Biochemist: The target is an Asp/Glu racemase from Cohaesibacter: MSFSFLHSANSNIALFSKALEGAGVEPQQHVVRNDLLLEVTAKGQIDAPLSEAISAAITTTAKDVDLVLLTCSSLSPVADTLKADGVPVERTDGLLARAVLGDALAKGEGSKLVILVAAPTTTGLTRSLFERCRAEMGADRVPLEVELLPNVWDIFLSGDVEGYKSALTKALDRFLATSDASHIALGQASMGPALDGCSDPKAAAVWTVAGATRDFLTASDQAL

The starting binder is a nanobody, numbered sequentially rather than by an antibody scheme: QVQLVESGGGLVRPGGSLRLSCAASGSTSHIRLMGWYRQAPGKQRELVARIASPEFIRYADSVKGRFTISRDNAKNAVYLQMNSLKPEDTAVYYCNALEFGLAPIHYWGQGTQVTVSS

A model of the two together, with the target as the first chain:
Amino acid sequence: MSFSFLHSANSNIALFSKALEGAGVEPQQHVVRNDLLLEVTAKGQIDAPLSEAISAAITTTAKDVDLVLLTCSSLSPVADTLKADGVPVERTDGLLARAVLGDALAKGEGSKLVILVAAPTTTGLTRSLFERCRAEMGADRVPLEVELLPNVWDIFLSGDVEGYKSALTKALDRFLATSDASHIALGQASMGPALDGCSDPKAAAVWTVAGATRDFLTASDQAL
Amino acid sequence: QVQLVESGGGLVRPGGSLRLSCAASGSTSHIRLMGWYRQAPGKQRELVARIASPEFIRYADSVKGRFTISRDNAKNAVYLQMNSLKPEDTAVYYCNALEFGLAPIHYWGQGTQVTVSS
């Protein structure tokens, strides 16, 4: 299977490339459209011209591959529309949602899923995605919560990458120390690197967008 | 569970034409892509053509302009029109369907022999 990434930030090239190290799979391209993310952020919504521009980026990237993997949650509502229309696109946070819900469903009684987010503006989008995936998978018996880790997103927006990672690491260790959730997921790809600094042993079991993307791509070598 | 049944293979002279057909049955509503692969003796299986929708068709460079893939959604079928056939096109042709779930899942037909010789 051939695939390409569509990113909204250059930093996602390294993030997803690191996740695929030693996996035996490589993308055809890394396409970066930071301009689209900046426009969504400035407008606070996706209007018709912006929706058309996002659609064109996805469909252009899809021309030469079997699948486009969209790594930006803020652009992903347009990917949902295109997927419904038969465009070969998947959103990587959707891969995470299906993977962690599938595992939680298989656990049975005592399962509880918490999704952590860093950006206040993505809480609603993340909830909508995970609730939809839960319904589609017949996993409605899995309790699901979305929790915002406060006071970290402004650090990310300031460009202080190491400060963002450090603040997230501290917030994650505090959450892990007191959580009774059976499954914990990081709803944004940018959050994953903060796990490297966590001291709580539960950090090794936290679900990430990049990890779920690797698992999806490497599972194709085990075709039924 | 998806089952794929190919037909239309055979023996043809160089410059001739064949039309391969593949019918899908079972749980077909989640199939995202359908296509054709081929494997010649002593070679690896290679993509020939793949279709998601009429706007998203991919061909191997070796068959562009000679082969045409199409899909009939009402019949859950995919077709490969092969024109201007060459000896190098001699292979077993496999129908493929691809769905995405927790993982990419490939379904394969049993294959149909295409032989191009004088």

How does it sit?

Structural biologist: Every structure and outcome here is computed rather than measured, so treat them as plausible guesses. In CDR1, R32 forms a salt bridge with target E90. In CDR2, R50 and R58 pair with target D66, while A52 and F56 rest against target P88. In CDR3, F100 and P104 cover target M1 and F216, and L102 leans on target R98.

Biochemist: What does E55P do in CDR2, where the glutamate only grazes target K63?

Structural biologist: It comes out ahead in the prediction and becomes the working design. Proline makes no lasting target contact, so any benefit may come from stiffening the loop.

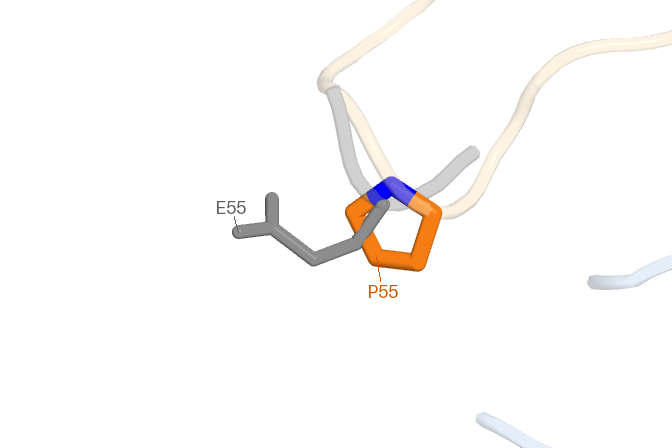
E55P, with no target residue near enough to draw; close-ups show old side chains gray, new ones orange and target residues blue. Only one of the repeated predictions is pictured each time, with dashes for its possible hydrogen bonds; only those that persist from model to model count as bonds in the text.

Biochemist: And L33N? That CDR1 leucine lies against target D66.

Structural biologist: We expect a weaker binder, so leucine stays. Asparagine hardly reaches D66, suggesting that leucine's nonpolar bulk fills the space better.

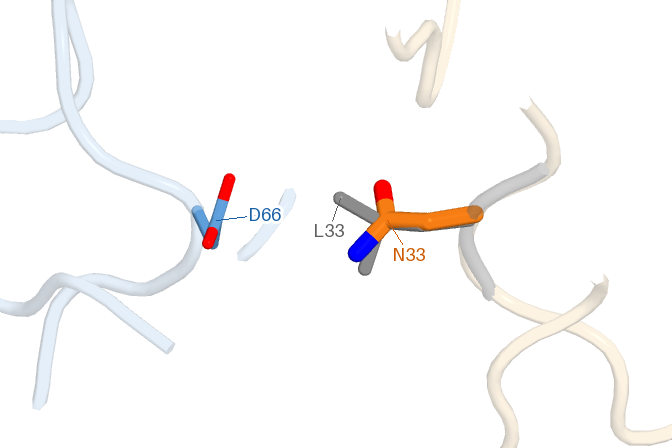
L33N beside target D66.

Biochemist: What about R50Y/F100Y? R50 pairs with target D66 and hydrogen-bonds to the V65 backbone, while F100 touches target M1, L67 and F216.

Structural biologist: This mutant falls far behind in the prediction. It has no reliable pose, so contacts cannot explain the loss, and neither mutation can be blamed alone.

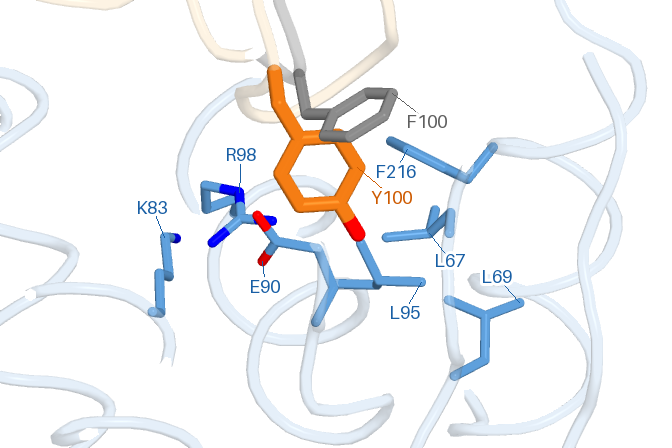
F100Y overlaid on the earlier pose, near target L67, E90 and F216.

Biochemist: Suppose that same arginine changes in R50H/I57Q. Binder I57 has no regular partner on the target.

Structural biologist: The pair comes out far ahead in the prediction, and both are carried forward. H50 hydrogen-bonds to target D66, Q57 brushes target D64, and binder R58 now rests against D64 too. CDR2 may fit this acidic loop better, though the credit cannot be divided.

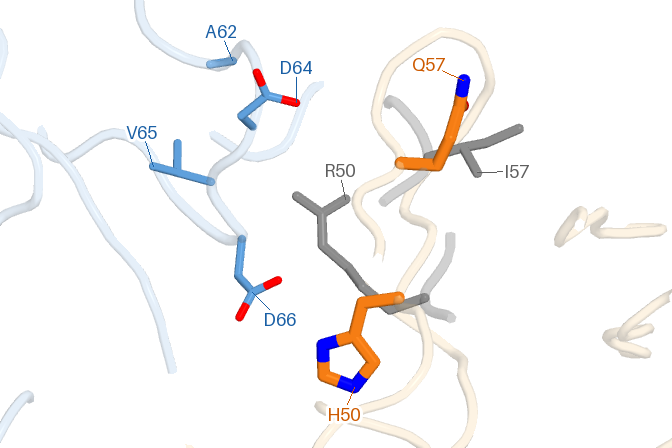
R50H/I57Q with target D64, V65 and D66.

Biochemist: How does L33R fare, replacing the leucine against target D66?

Structural biologist: It is expected to be a much weaker binder. Arginine only skims target M1 and D66, while binder A52 loses its packing against target P88, and binder R58 against target D64. The long side chain probably unsettles its neighbours without gaining a salt bridge.

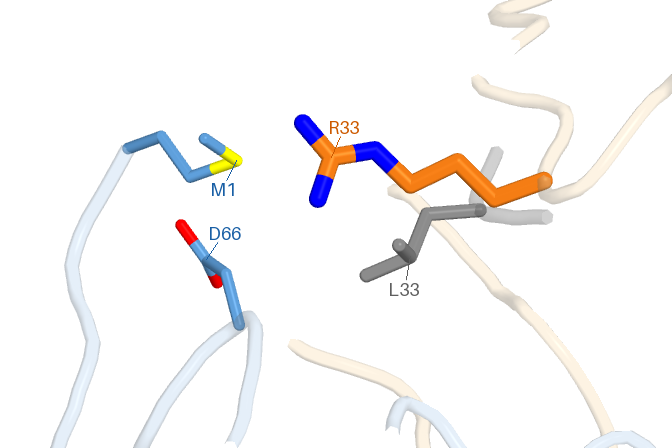
L33R with target M1 and D66.

Biochemist: In CDR3, G101 makes a backbone hydrogen bond to target R98. What happens with G101F?

Structural biologist: The prediction puts it ahead, and it joins the working design. The bond remains, and the ring lies against target R98, E136 and M137. Even charged side chains have nonpolar stems, which the ring plausibly covers along with the methionine.

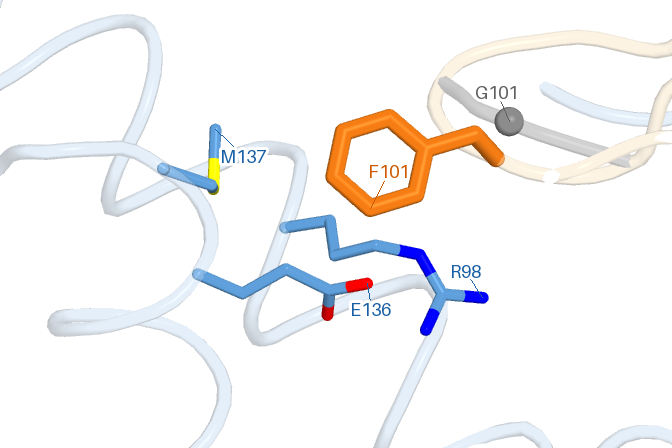
G101F with target R98, E136 and M137.

Biochemist: And F101V, exchanging the ring on those three residues for valine?

Structural biologist: That comes out behind in the prediction. Only the backbone bond to target R98 survives, presumably because valine is too short to cover the patch.

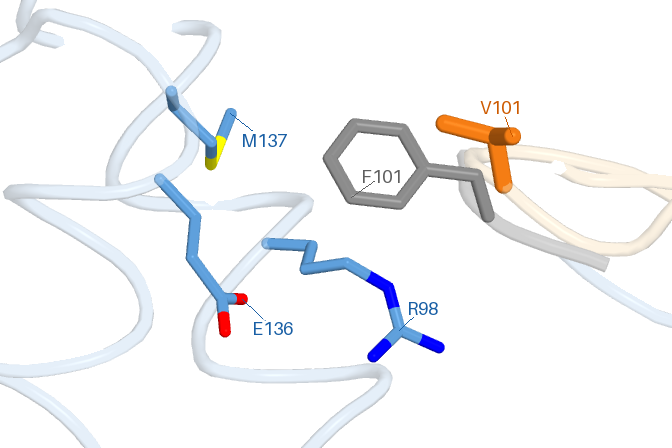
F101V with target R98, E136 and M137.

Biochemist: Binder A52 sits against target P88. What about A52Y?

Structural biologist: A much weaker binder is predicted. Tyrosine touches target G86, V87 and P88 and hydrogen-bonds to the D66 backbone. Binder H50 gains packing against D66, but binder L33 loses it. Despite the added contacts, the ring may be too bulky for the original fit.

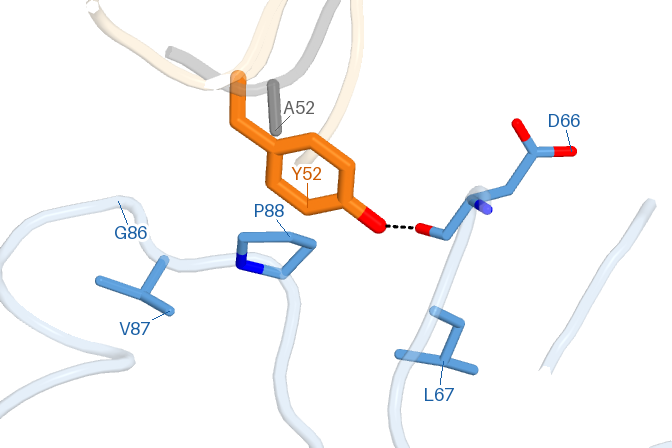
A52Y among target D66, G86, V87 and P88.

Biochemist: What does P104R do? That CDR3 proline rests on target M1 and F216.

Structural biologist: It lands far behind in the prediction. Arginine keeps both contacts, hydrogen-bonds to the backbone of target L217 and A219, and forms a salt bridge with target D221. The contacts don't explain the result; perhaps the loop needs proline's rigidity.

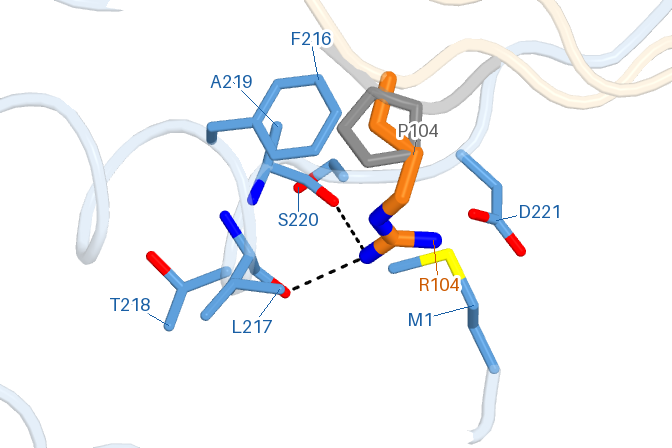
P104R with target M1, F216, L217, A219 and D221.

Biochemist: And L98T, where the binder's CDR3 leucine just brushes target M1?

Structural biologist: The mutant is expected to bind more weakly. Threonine has no persistent target contact. So little is lost directly that leucine may matter more for supporting CDR3.

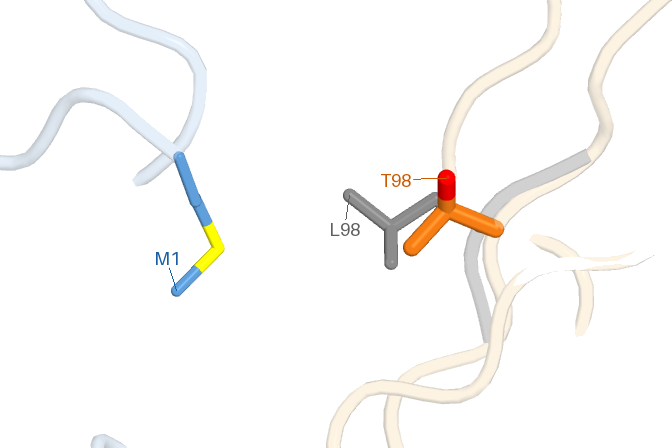
L98T near target M1.

Biochemist: How about S53E/F56L in CDR2? S53 touches target G86 and hydrogen-bonds to its backbone, while F56 covers target T59, A62, V87 and P88.

Structural biologist: In the prediction it trails the working design. E53 only grazes target D85 and G86, and L56 keeps just target A62 and V87. Binder R32 also loses its bond to target V89. Binder L98 and F100 gain contact with target D66, apparently too little to compensate. Either mutation could be responsible.

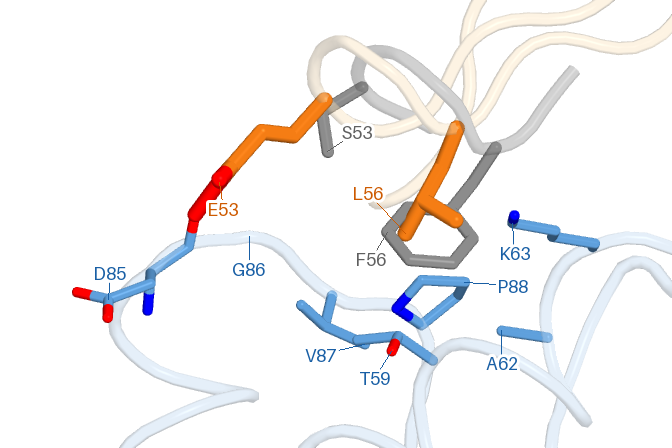
S53E/F56L with target T59, A62, G86, V87 and P88.

Biochemist: Binder F100 now lies among target M1, L67, E90 and F216. What of F100K?

Structural biologist: It comes out far behind in the prediction, with no trustworthy pose to read contacts from. My inference is that this mostly nonpolar pocket suits a ring better than a charge, even with E90 nearby.

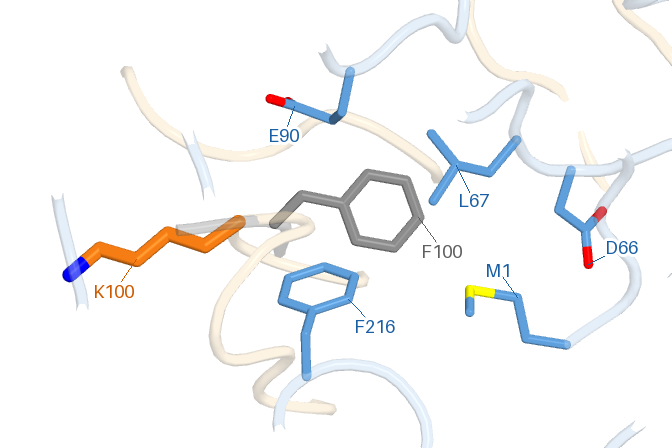
F100K overlaid on the earlier pose, near target M1, L67, E90 and F216.

Biochemist: And R32I? The arginine pairs with target E90, hydrogen-bonds to the backbone of target V87 and V89, and lies against target K83 despite their like charges.

Structural biologist: Expect a much weaker binder. Isoleucine touches target K83 and P88, and binder H50 gains packing on target D66, but the salt bridge and hydrogen bonds vanish. They probably outweigh any repulsion from K83.

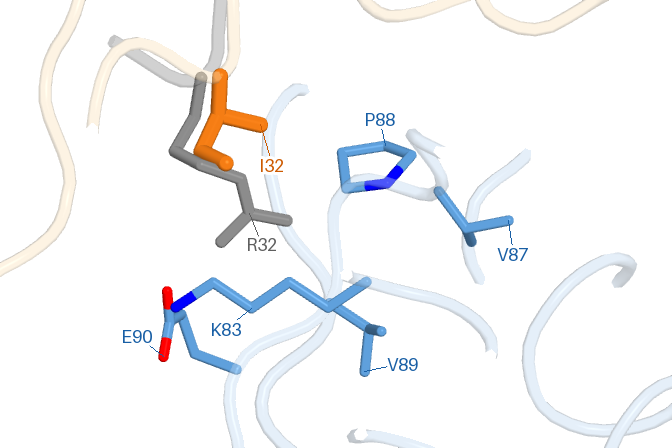
R32I with target K83, V87, P88, V89 and E90.

Biochemist: What does F101N do in place of the ring on target R98, E136 and M137?

Structural biologist: The prediction places it behind. Asparagine hydrogen-bonds to R98 but lacks the packing, which a small polar group seemingly cannot replace.

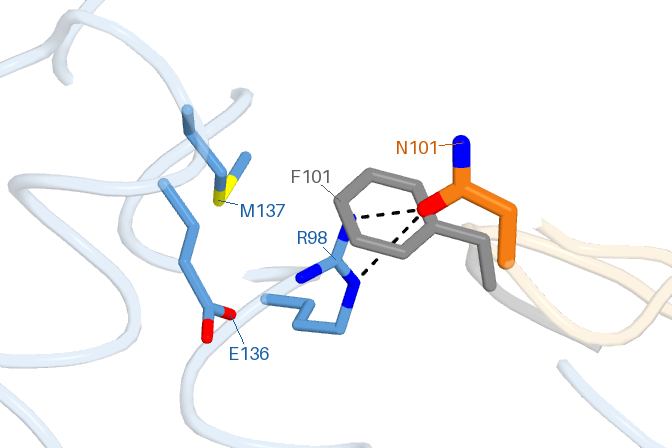
F101N with target R98, E136 and M137.

Biochemist: What if R32H/F101I changes both the arginine at target E90 and the ring at target R98?

Structural biologist: Together they fall far behind in the prediction. H32 retains only target K83, I101 scarcely meets R98, and binder P104 loses target M1. Losses in both loops likely contribute.

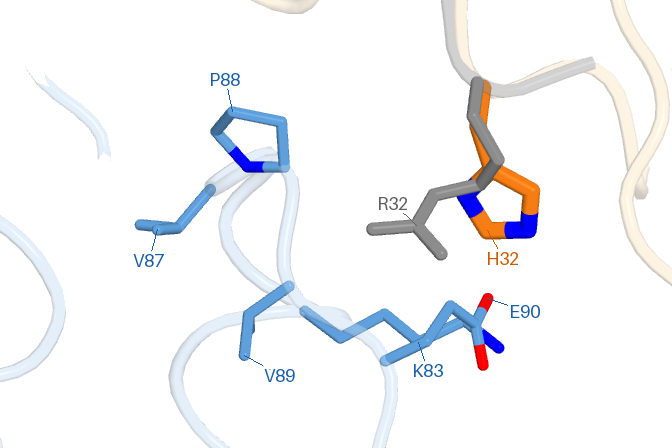
R32H with target K83, V87, V89 and E90.

Biochemist: And F101E, putting an acid where the ring meets target R98, E136 and M137?

Structural biologist: Predicted binding is much weaker. The backbone bond holds, but the packing goes and no salt bridge to R98 appears. Target E136 may also repel the new charge.

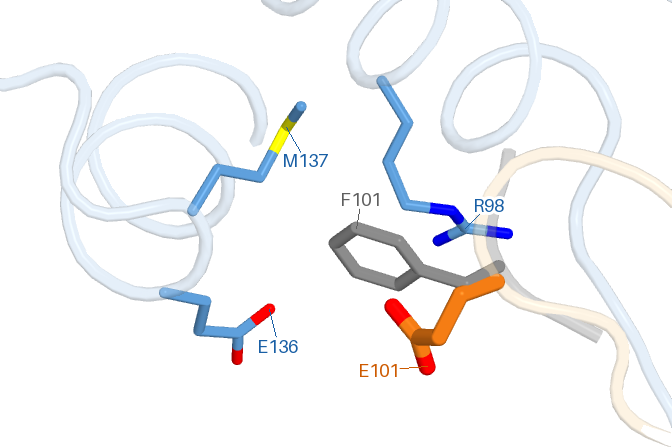
F101E with target R98, E136 and M137.

Biochemist: How does R32A/F101L fare, again replacing the partners of target E90 and R98?

Structural biologist: It comes out behind in the prediction. A32 has no stable contact, while L101 keeps the backbone bond and packs against R98 alone. The drop is milder than with R32I, which the contacts don't explain; alanine may simply be easier to accommodate.

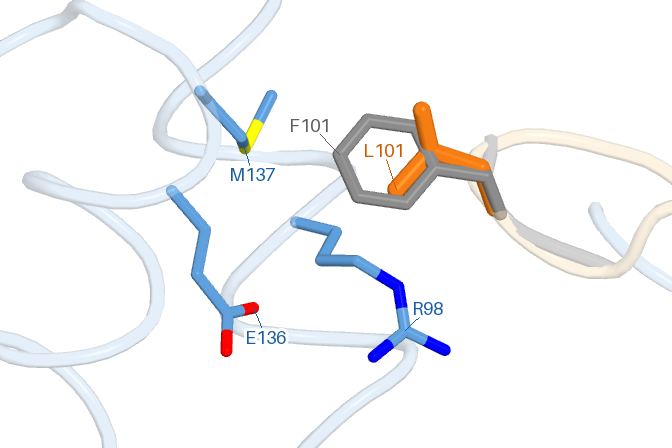
F101L with target R98, E136 and M137.

Biochemist: Which design is best overall?

Structural biologist: The one carrying R50H/E55P/I57Q/G101F. It has a confidently predicted interface and is expected to be a much stronger binder than the start. Its sequence is: QVQLVESGGGLVRPGGSLRLSCAASGSTSHIRLMGWYRQAPGKQRELVAHIASPPFQRYADSVKGRFTISRDNAKNAVYLQMNSLKPEDTAVYYCNALEFFLAPIHYWGQGTQVTVSS

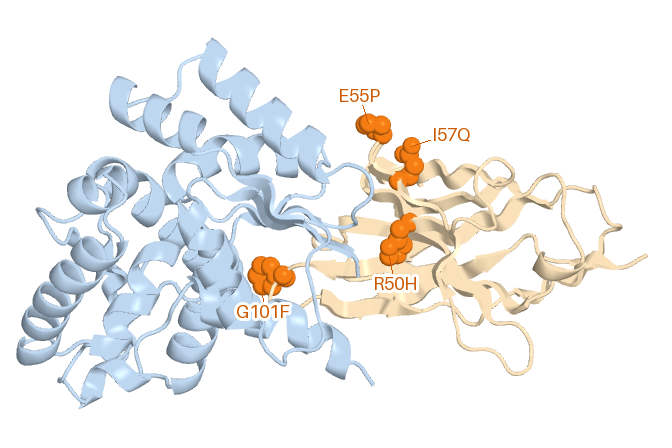
The final complex, with the target pale blue, the binder pale orange and the mutated side chains as orange spheres.

Biochemist: So what does this target want from a binder?

Structural biologist: The predictions favor arginine at binder position 32, reaching target E90 and the nearby backbone, and phenylalanines on three patches: F56 at target A62, V87 and P88; F100 at target M1, L67 and F216; and F101 at target R98, E136 and M137. Around the target's acidic D64 and D66, they favor binder L33 and the H50/Q57 pair, with R58 supplying the salt bridge. They also favor a small residue at binder position 52, leucine at 98 and prolines at 55 and 104.

They disfavor shrinking the ring at 101, adding bulk at 52, or placing arginine at 33 or 104, lysine at 100 or glutamate at 101. An opposite charge nearby, or a longer list of contacts, is not enough to improve predicted binding.